The target is a BrnT family toxin.

Target sequence: MKIDIAGFDWDEGNWPKCGKHGVSREEIEEFFASAPSVMPDPHPDEPRMRAIGKTKAGRYLFLVFMFRLIGGQTFIRPISARYMHQKEVDHYEKARP

Starting nanobody, numbered sequentially along its chain: AVQLQASGGGFVQPGGSLRLSCAASGFTFEIEYPGWFRQAPGKEREFVSAIFVNIGFTYYADSVKGRFTISRDNSKNTVYLQMNSLRAEDTATYYCAASTFDEGTRPSKTYWGQGTQVTVSS

All structures and effects on binding described here are computed predictions, not measurements.

## Candidate 1: positions 30 and 54

The variant E30->I, N54->Y is predicted to be strongly affinity-lowering relative to the reference, meaning the best design so far, here the starting nanobody. Binder E30 in CDR1 and N54 in CDR2 both rest against target L69, and N54 hydrogen-bonds to target T74. The candidate has no reliable placement on the target. Tyrosine may be too bulky for this spot, but its effect cannot be separated from that of the isoleucine. Neither replacement is kept.

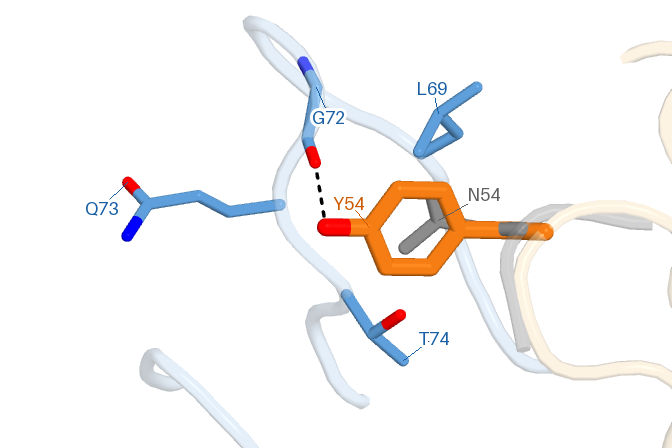
N54->Y beside target L69, G72, Q73 and T74, with the old side chain gray, the new one orange and target residues blue. The close-ups each come from a single predicted structure, whose polar contacts are dashed; the text goes by what most predictions agree on, which may be fewer bonds.

## Candidate 2: positions 50 and 101

Next to the reference, the A50->Y, F101->D variant is predicted to bind worse. Binder A50 in CDR2 sits against target P47, while F101 in CDR3 lies across target M66, R68 and R77. The new arrangement is uncertain. Tyrosine could crowd the proline, and aspartate, although opposite in charge to the arginines, gives up a broad nonpolar face. The reference stands.

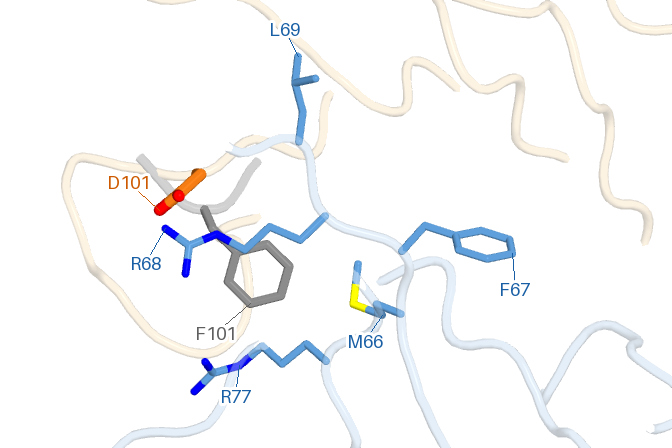
F101->D, overlaid on the earlier pose, with target M66, F67, R68, L69 and R77.

## Candidate 3: positions 29, 34 and 54

The takeaway for F29->S, P34->M and N54->G is that predicted binding deteriorates. Binder F29 and P34 in CDR1 have no stable contact with the target, while glycine removes the side chain at a position that meets target L69 and T74. No trustworthy complex emerges, so altered CDR1 structure and weaker CDR2 contact both remain possible causes. The set is dropped.

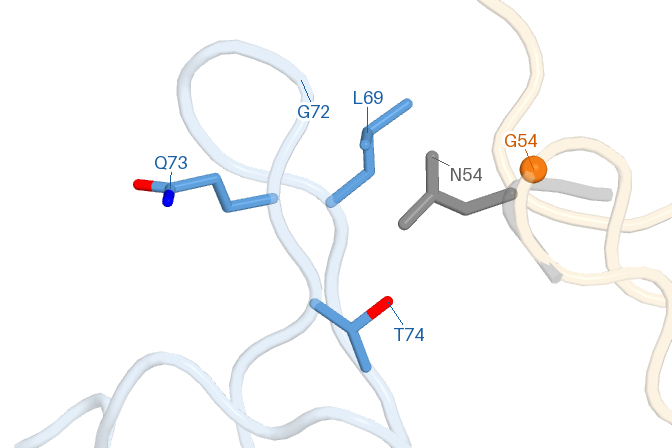
N54->G, overlaid on the earlier pose, with target L69, G72, Q73 and T74.

## Candidate 4: positions 33, 106 and 110

Evaluated with Y33->R, R106->L and T110->I, the nanobody is expected to bind far more weakly than the reference. Binder Y33 nestles among target P47, M66 and F67, hydrogen-bonding to the backbone of the last. In CDR3, R106 forms a salt bridge with target D11, and T110 hydrogen-bonds to the backbone of target D45. The candidate cannot be placed with confidence, but losing a ring, a charge pair and a hydroxyl together plausibly weakens several attachments. None is retained.

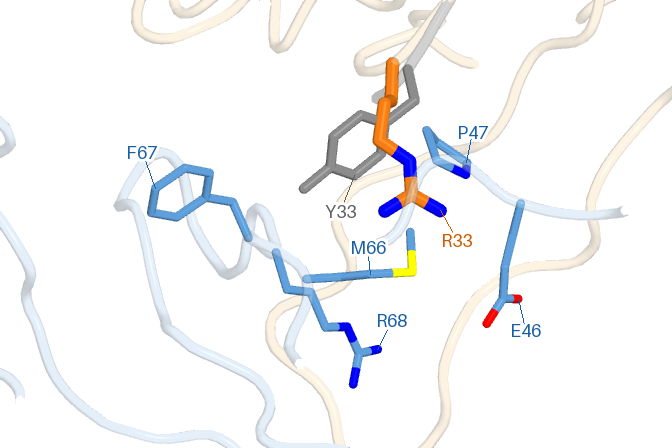
Y33->R, overlaid on the earlier pose, with target E46, P47, M66, F67 and R68.

## Candidate 5: positions 57 and 99

With F57->I and S99->K, modelled binding rises. In CDR2, binder I57 keeps the old ring's contacts with target M49 and F67 but loses target M1. In CDR3, K99 touches target P47 as serine does. Elsewhere, binder E32 gains a salt bridge with target R68 and binder I55 reaches target F67, while framework F37 leaves target P44, D45 and E46. The benefit may come from this wider adjustment. Both replacements enter the reference.

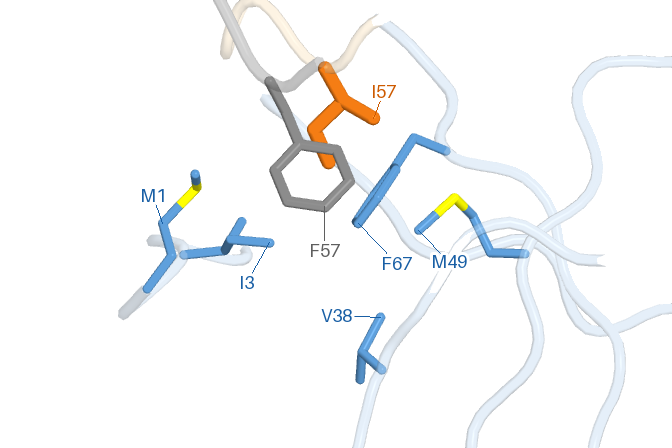
F57->I with target M1, I3, V38, M49 and F67.

## Candidate 6: positions 32, 59 and 101

The variant E32->T, Y59->W, F101->W is computed to be sharply affinity-lowering. Binder E32 pairs with target R68 and hydrogen-bonds to the backbone of target L69. Binder Y59 covers target P40, P47 and M49, with a hydrogen bond to the target P47 backbone, and binder F101 meets target M66, R68 and R77. The new contacts are unresolved. Threonine cannot maintain the salt bridge, and the tryptophans may be oversized. The reference is unchanged.

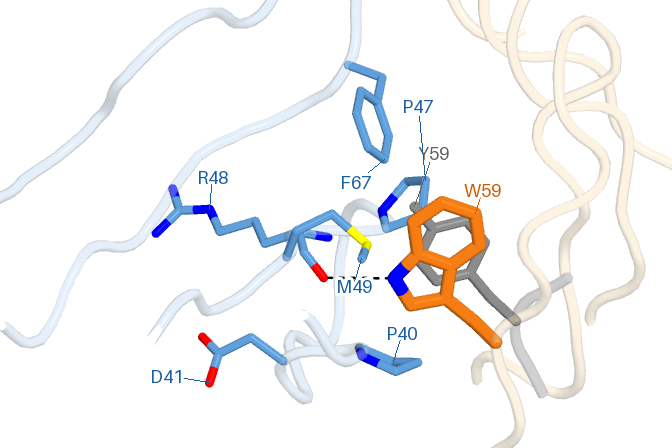
Y59->W with target P40, D41, P47, R48, M49 and F67.

## Candidate 7: positions 52, 54 and 104

Compared with the reference, the F52->I, N54->Q, G104->N variant binds far worse in the prediction. Binder F52 lies against target F67, R68, L69 and T74, with binder N54 sharing the last two, whereas G104 in CDR3 only grazes target D11. There is no dependable new geometry to inspect. Loss of the flat ring is a reasonable suspect, as are the longer amide at 54 and reduced backbone freedom at 104. All are discarded.

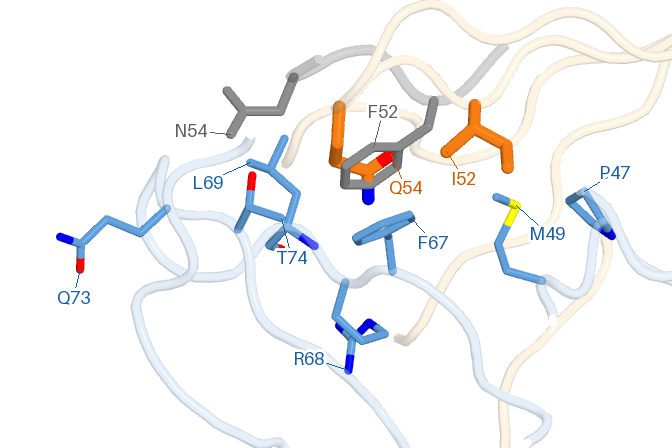
N54->Q and F52->I with target P47, M49, F67, R68, L69, Q73 and T74.

## Candidate 8: positions 52 and 57

For F52->V and I57->L, the upshot is that predicted binding deteriorates severely. Both CDR2 positions touch target F67 in the reference, and binder I57 also meets target M49. How the candidate docks is unclear. Since both replacements are nonpolar, this patch seems to require a particular size and shape as well as hydrophobicity. Neither is carried forward.

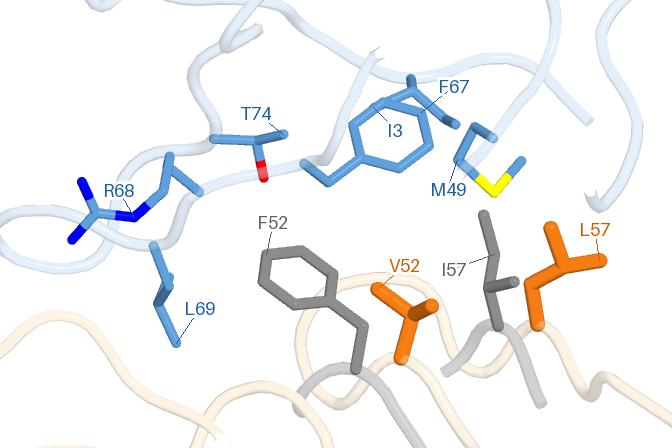
F52->V and I57->L with target I3, M49, F67, R68, L69 and T74.

## Candidate 9: positions 54 and 107

Evaluated with N54->G and P107->E, the nanobody is predicted to bind more strongly than the reference. Binder G54 gives up the hydrogen bond to target T74 and only brushes that residue and target L69. Position 107 in CDR3 has no lasting target contact before or after. However, binder I55 now meets target T74, and binder F101 and E103 reach target I70. Losses include binder Y59's backbone hydrogen bond to target P47 and binder F101's contact with target M66.

Adding glycine and removing proline may let the loops settle differently. Both replacements are adopted, and the result suggests that N54->G need not be the cause of candidate 3's decline.

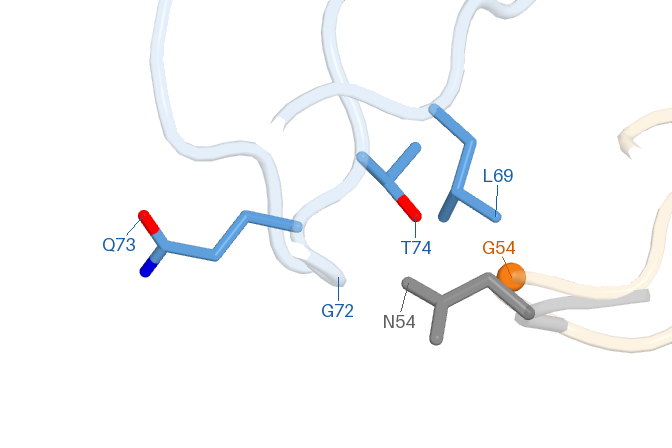
N54->G with target L69, G72, Q73 and T74.

## Candidate 10: positions 29 and 31

With F29->L and I31->P, modelled binding drops. Binder position 29 has no steady hold on the target in either form, and position 31 loses only a glancing contact with target L69. These contacts explain little. F29 is also replaced in candidate 3, so its ring may support the shape of CDR1. The pair is set aside.

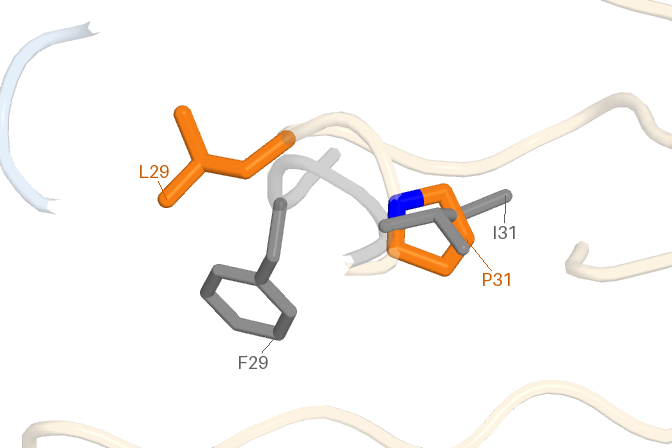
I31->P and F29->L, with no target residue close enough to draw.

## Candidate 11: positions 33 and 106

The variant Y33->N, R106->Y is predicted to lower affinity greatly. Binder Y33 rests on target P47 and M66 and hydrogen-bonds to the backbone of target F67. Binder R106 forms salt bridges with target D9 and D11, despite the nearby positive charges of target R68 and R77. No convincing bound arrangement appears. As in candidate 4, the ring and the charge disappear together, so either or both could matter. The reference stays.

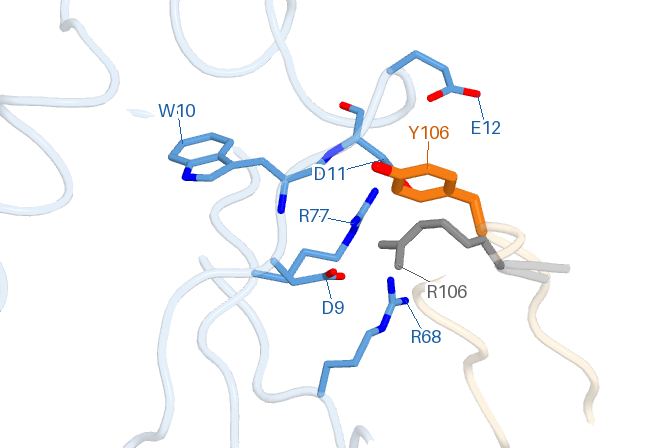
R106->Y, overlaid on the earlier pose, with target D9, W10, D11, E12, R68 and R77.

## Candidate 12: positions 31, 34 and 56

Next to the reference, the I31->P, P34->M, G56->D variant is expected to bind better. Binder position 31 skims target L69 before and after, while positions 34 and 56 have no persistent target contact. The nanobody shifts, bringing framework F37 back against target P44, D45 and E46. Binder Y33 loses its hydrogen bond to target F67, and binder F52 leaves target R68 and L69.

An indirect effect through loop shape seems likely, although no single replacement can be credited. All three join the reference, including two that appear earlier in unfavorable combinations.

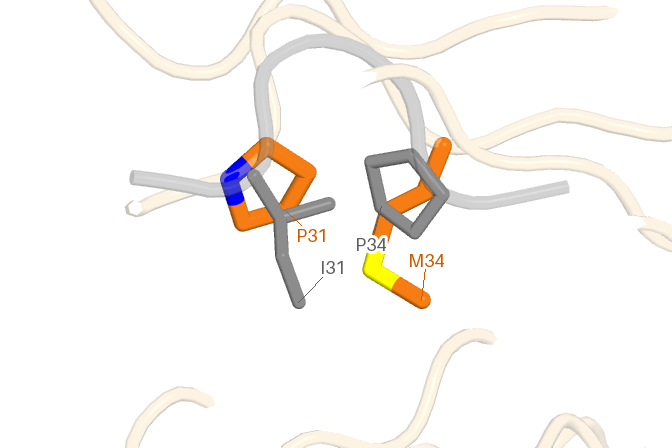
I31->P and P34->M, with no target residue close enough to draw.

## Candidate 13: positions 52, 99 and 104

The takeaway for F52->Y, K99->S and G104->S is that computed binding deteriorates. Binder Y52 preserves the ring contacts with target P47, M49 and F67 and adds a hydrogen bond to that proline's backbone. Serine at 99 loses the salt bridge that binder K99 now makes with target E46, and position 104 remains without stable contact. Binder E30 and E32 also lose packing against target L69, as does framework F47 against target P40. These losses may outweigh the added bond. The candidate is dropped.

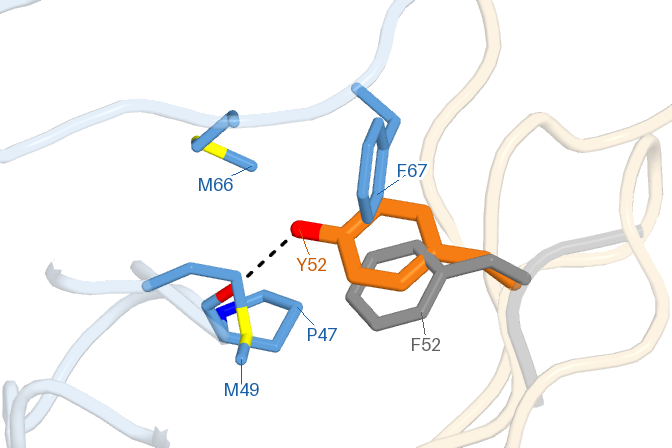
F52->Y with target P47, M49, M66 and F67.

## Candidate 14: positions 33 and 101

Evaluated with Y33->F and F101->Y, this binder is predicted to bind far more weakly. Binder position 33 still touches target P47 and M66, and position 101 still touches target R68 and I70. Yet the pose shifts: binder F52 regains target R68, L69 and T74, while framework F37 loses target P44, D45 and E46. Removing one hydroxyl and adding another may disturb the overall seating, although the local contacts do not explain so large a loss. Neither replacement is kept.

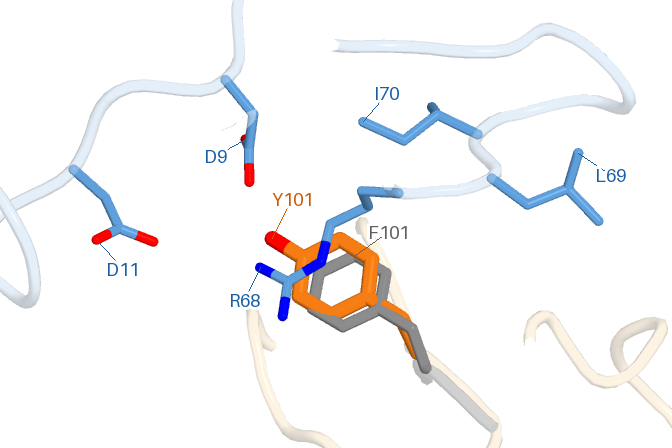
F101->Y with target D9, D11, R68, L69 and I70.

## Candidate 15: positions 52 and 59

With F52->L and Y59->F, modelled binding drops steeply. Binder L52 retains target F67 but no longer reaches target P47 or M49. Binder F59 keeps target P40 and M49 and trades target V38 for P47. Framework R45 loses its hydrogen bond to the backbone of target P44, and framework F47 parts from target P40. Leucine's reduced coverage fits the suspicion from candidates 7 and 8 that position 52 needs a ring, though the missing hydroxyl at 59 may contribute. The reference holds.

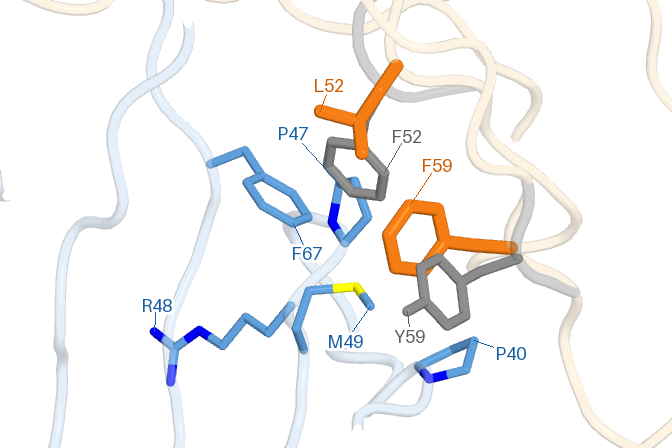
Y59->F and F52->L, with the old binder overlaid on the new pose, beside target P40, P47, R48, M49 and F67.

## Candidate 16: positions 30 and 106

The variant E30->D, R106->T is computed to be strongly affinity-lowering. The shorter binder D30 hardly reaches target L69, and binder T106 loses arginine's salt bridges to target D9 and D11. Binder F101 and E103 also release target I70, and E103 loses its hydrogen bond to the backbone of target G71. This suggests that R106 helps hold CDR3 in place, although its effect is not isolated. Both replacements are discarded.

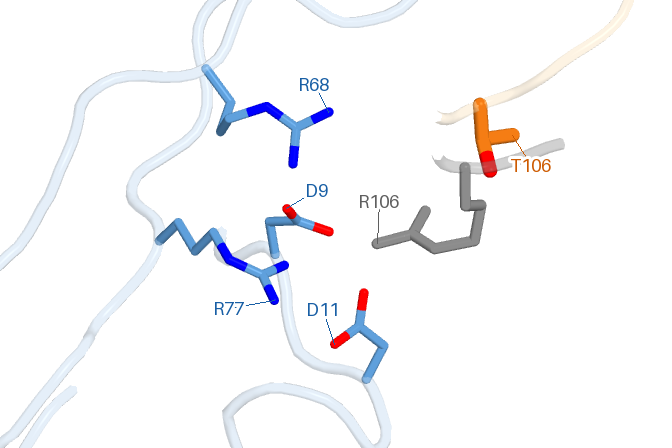
R106->T with target D9, D11, R68 and R77.

## Candidate 17: positions 31 and 52

Against the reference, the P31->I, F52->Y variant is predicted to bind far worse. Binder position 31 only grazes target L69 either way. Binder Y52 again keeps its ring contacts and hydrogen-bonds to the backbone of target P47, and again packing is lost between binder E32 and target L69 and between binder F47 and target P40. The repetition from candidate 13 suggests that accommodating the hydroxyl costs contact elsewhere, while removing the proline may add to the loss. Neither is adopted.

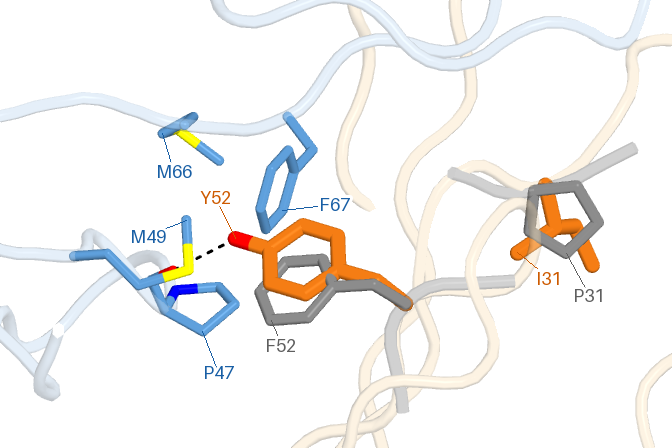
F52->Y and P31->I with target P47, M49, M66 and F67.

## Candidate 18: positions 103 and 110

For E103->Q and T110->R, the upshot is that predicted binding holds about steady. Binder Q103 preserves the contact with target I70 and the hydrogen bond to the backbone of target G71, so these appear not to need a negative charge. Binder R110 forms a salt bridge with target E46, where threonine has no stable contact. That brings no clear gain, perhaps because binder K99 already pairs with this glutamate in the reference, which remains unchanged.

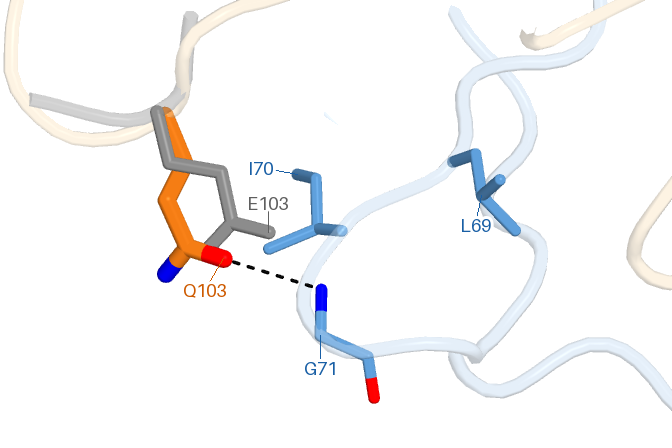
E103->Q with target L69, I70 and G71.

## The resulting design

Candidate 12 is the best overall, carrying I31->P, P34->M, N54->G, G56->D, F57->I, S99->K and P107->E. It is predicted to bind far better than the starting nanobody, with moderate confidence in the modelled interface.

Final sequence: AVQLQASGGGFVQPGGSLRLSCAASGFTFEPEYMGWFRQAPGKEREFVSAIFVGIDITYYADSVKGRFTISRDNSKNTVYLQMNSLRAEDTATYYCAAKTFDEGTRESKTYWGQGTQVTVSS

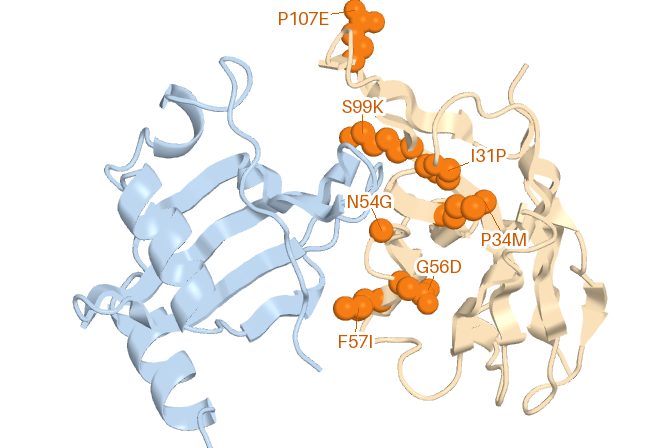
The whole final complex, with the target pale blue, the binder pale orange and side chains that differ from the start as orange spheres.

## What this target wants

The predictions favor an aromatic center: binder Y33 on target P47 and M66, binder F52 on target P47, M49 and F67, binder Y59 on target V38, P40 and M49, and binder F101 on target R68 and I70. A small A50 and nonpolar I55 and I57 complete the CDR2 surface, while framework F37, R45, F47 and W112 engage the target stretch from P40 to P47.

Around that center they favor complementary charges, with binder E32 facing target R68, binder K99 facing target E46, and binder R106 facing target D9 and D11. Binder E30 supplies the reach to target L69, and position 103 appears to accept glutamate or glutamine. The favorable combinations mostly change positions with little direct contact, probably adjusting how the loops sit.

Because every candidate combines replacements, these individual preferences are inferences. The predictions argue against aliphatic residues or tyrosine at binder position 52, against replacing binder F29 or R106, and against assuming that similar rings are interchangeable at 33, 59 and 101. They favor preserving the existing packing over adding a hydrogen bond at its expense.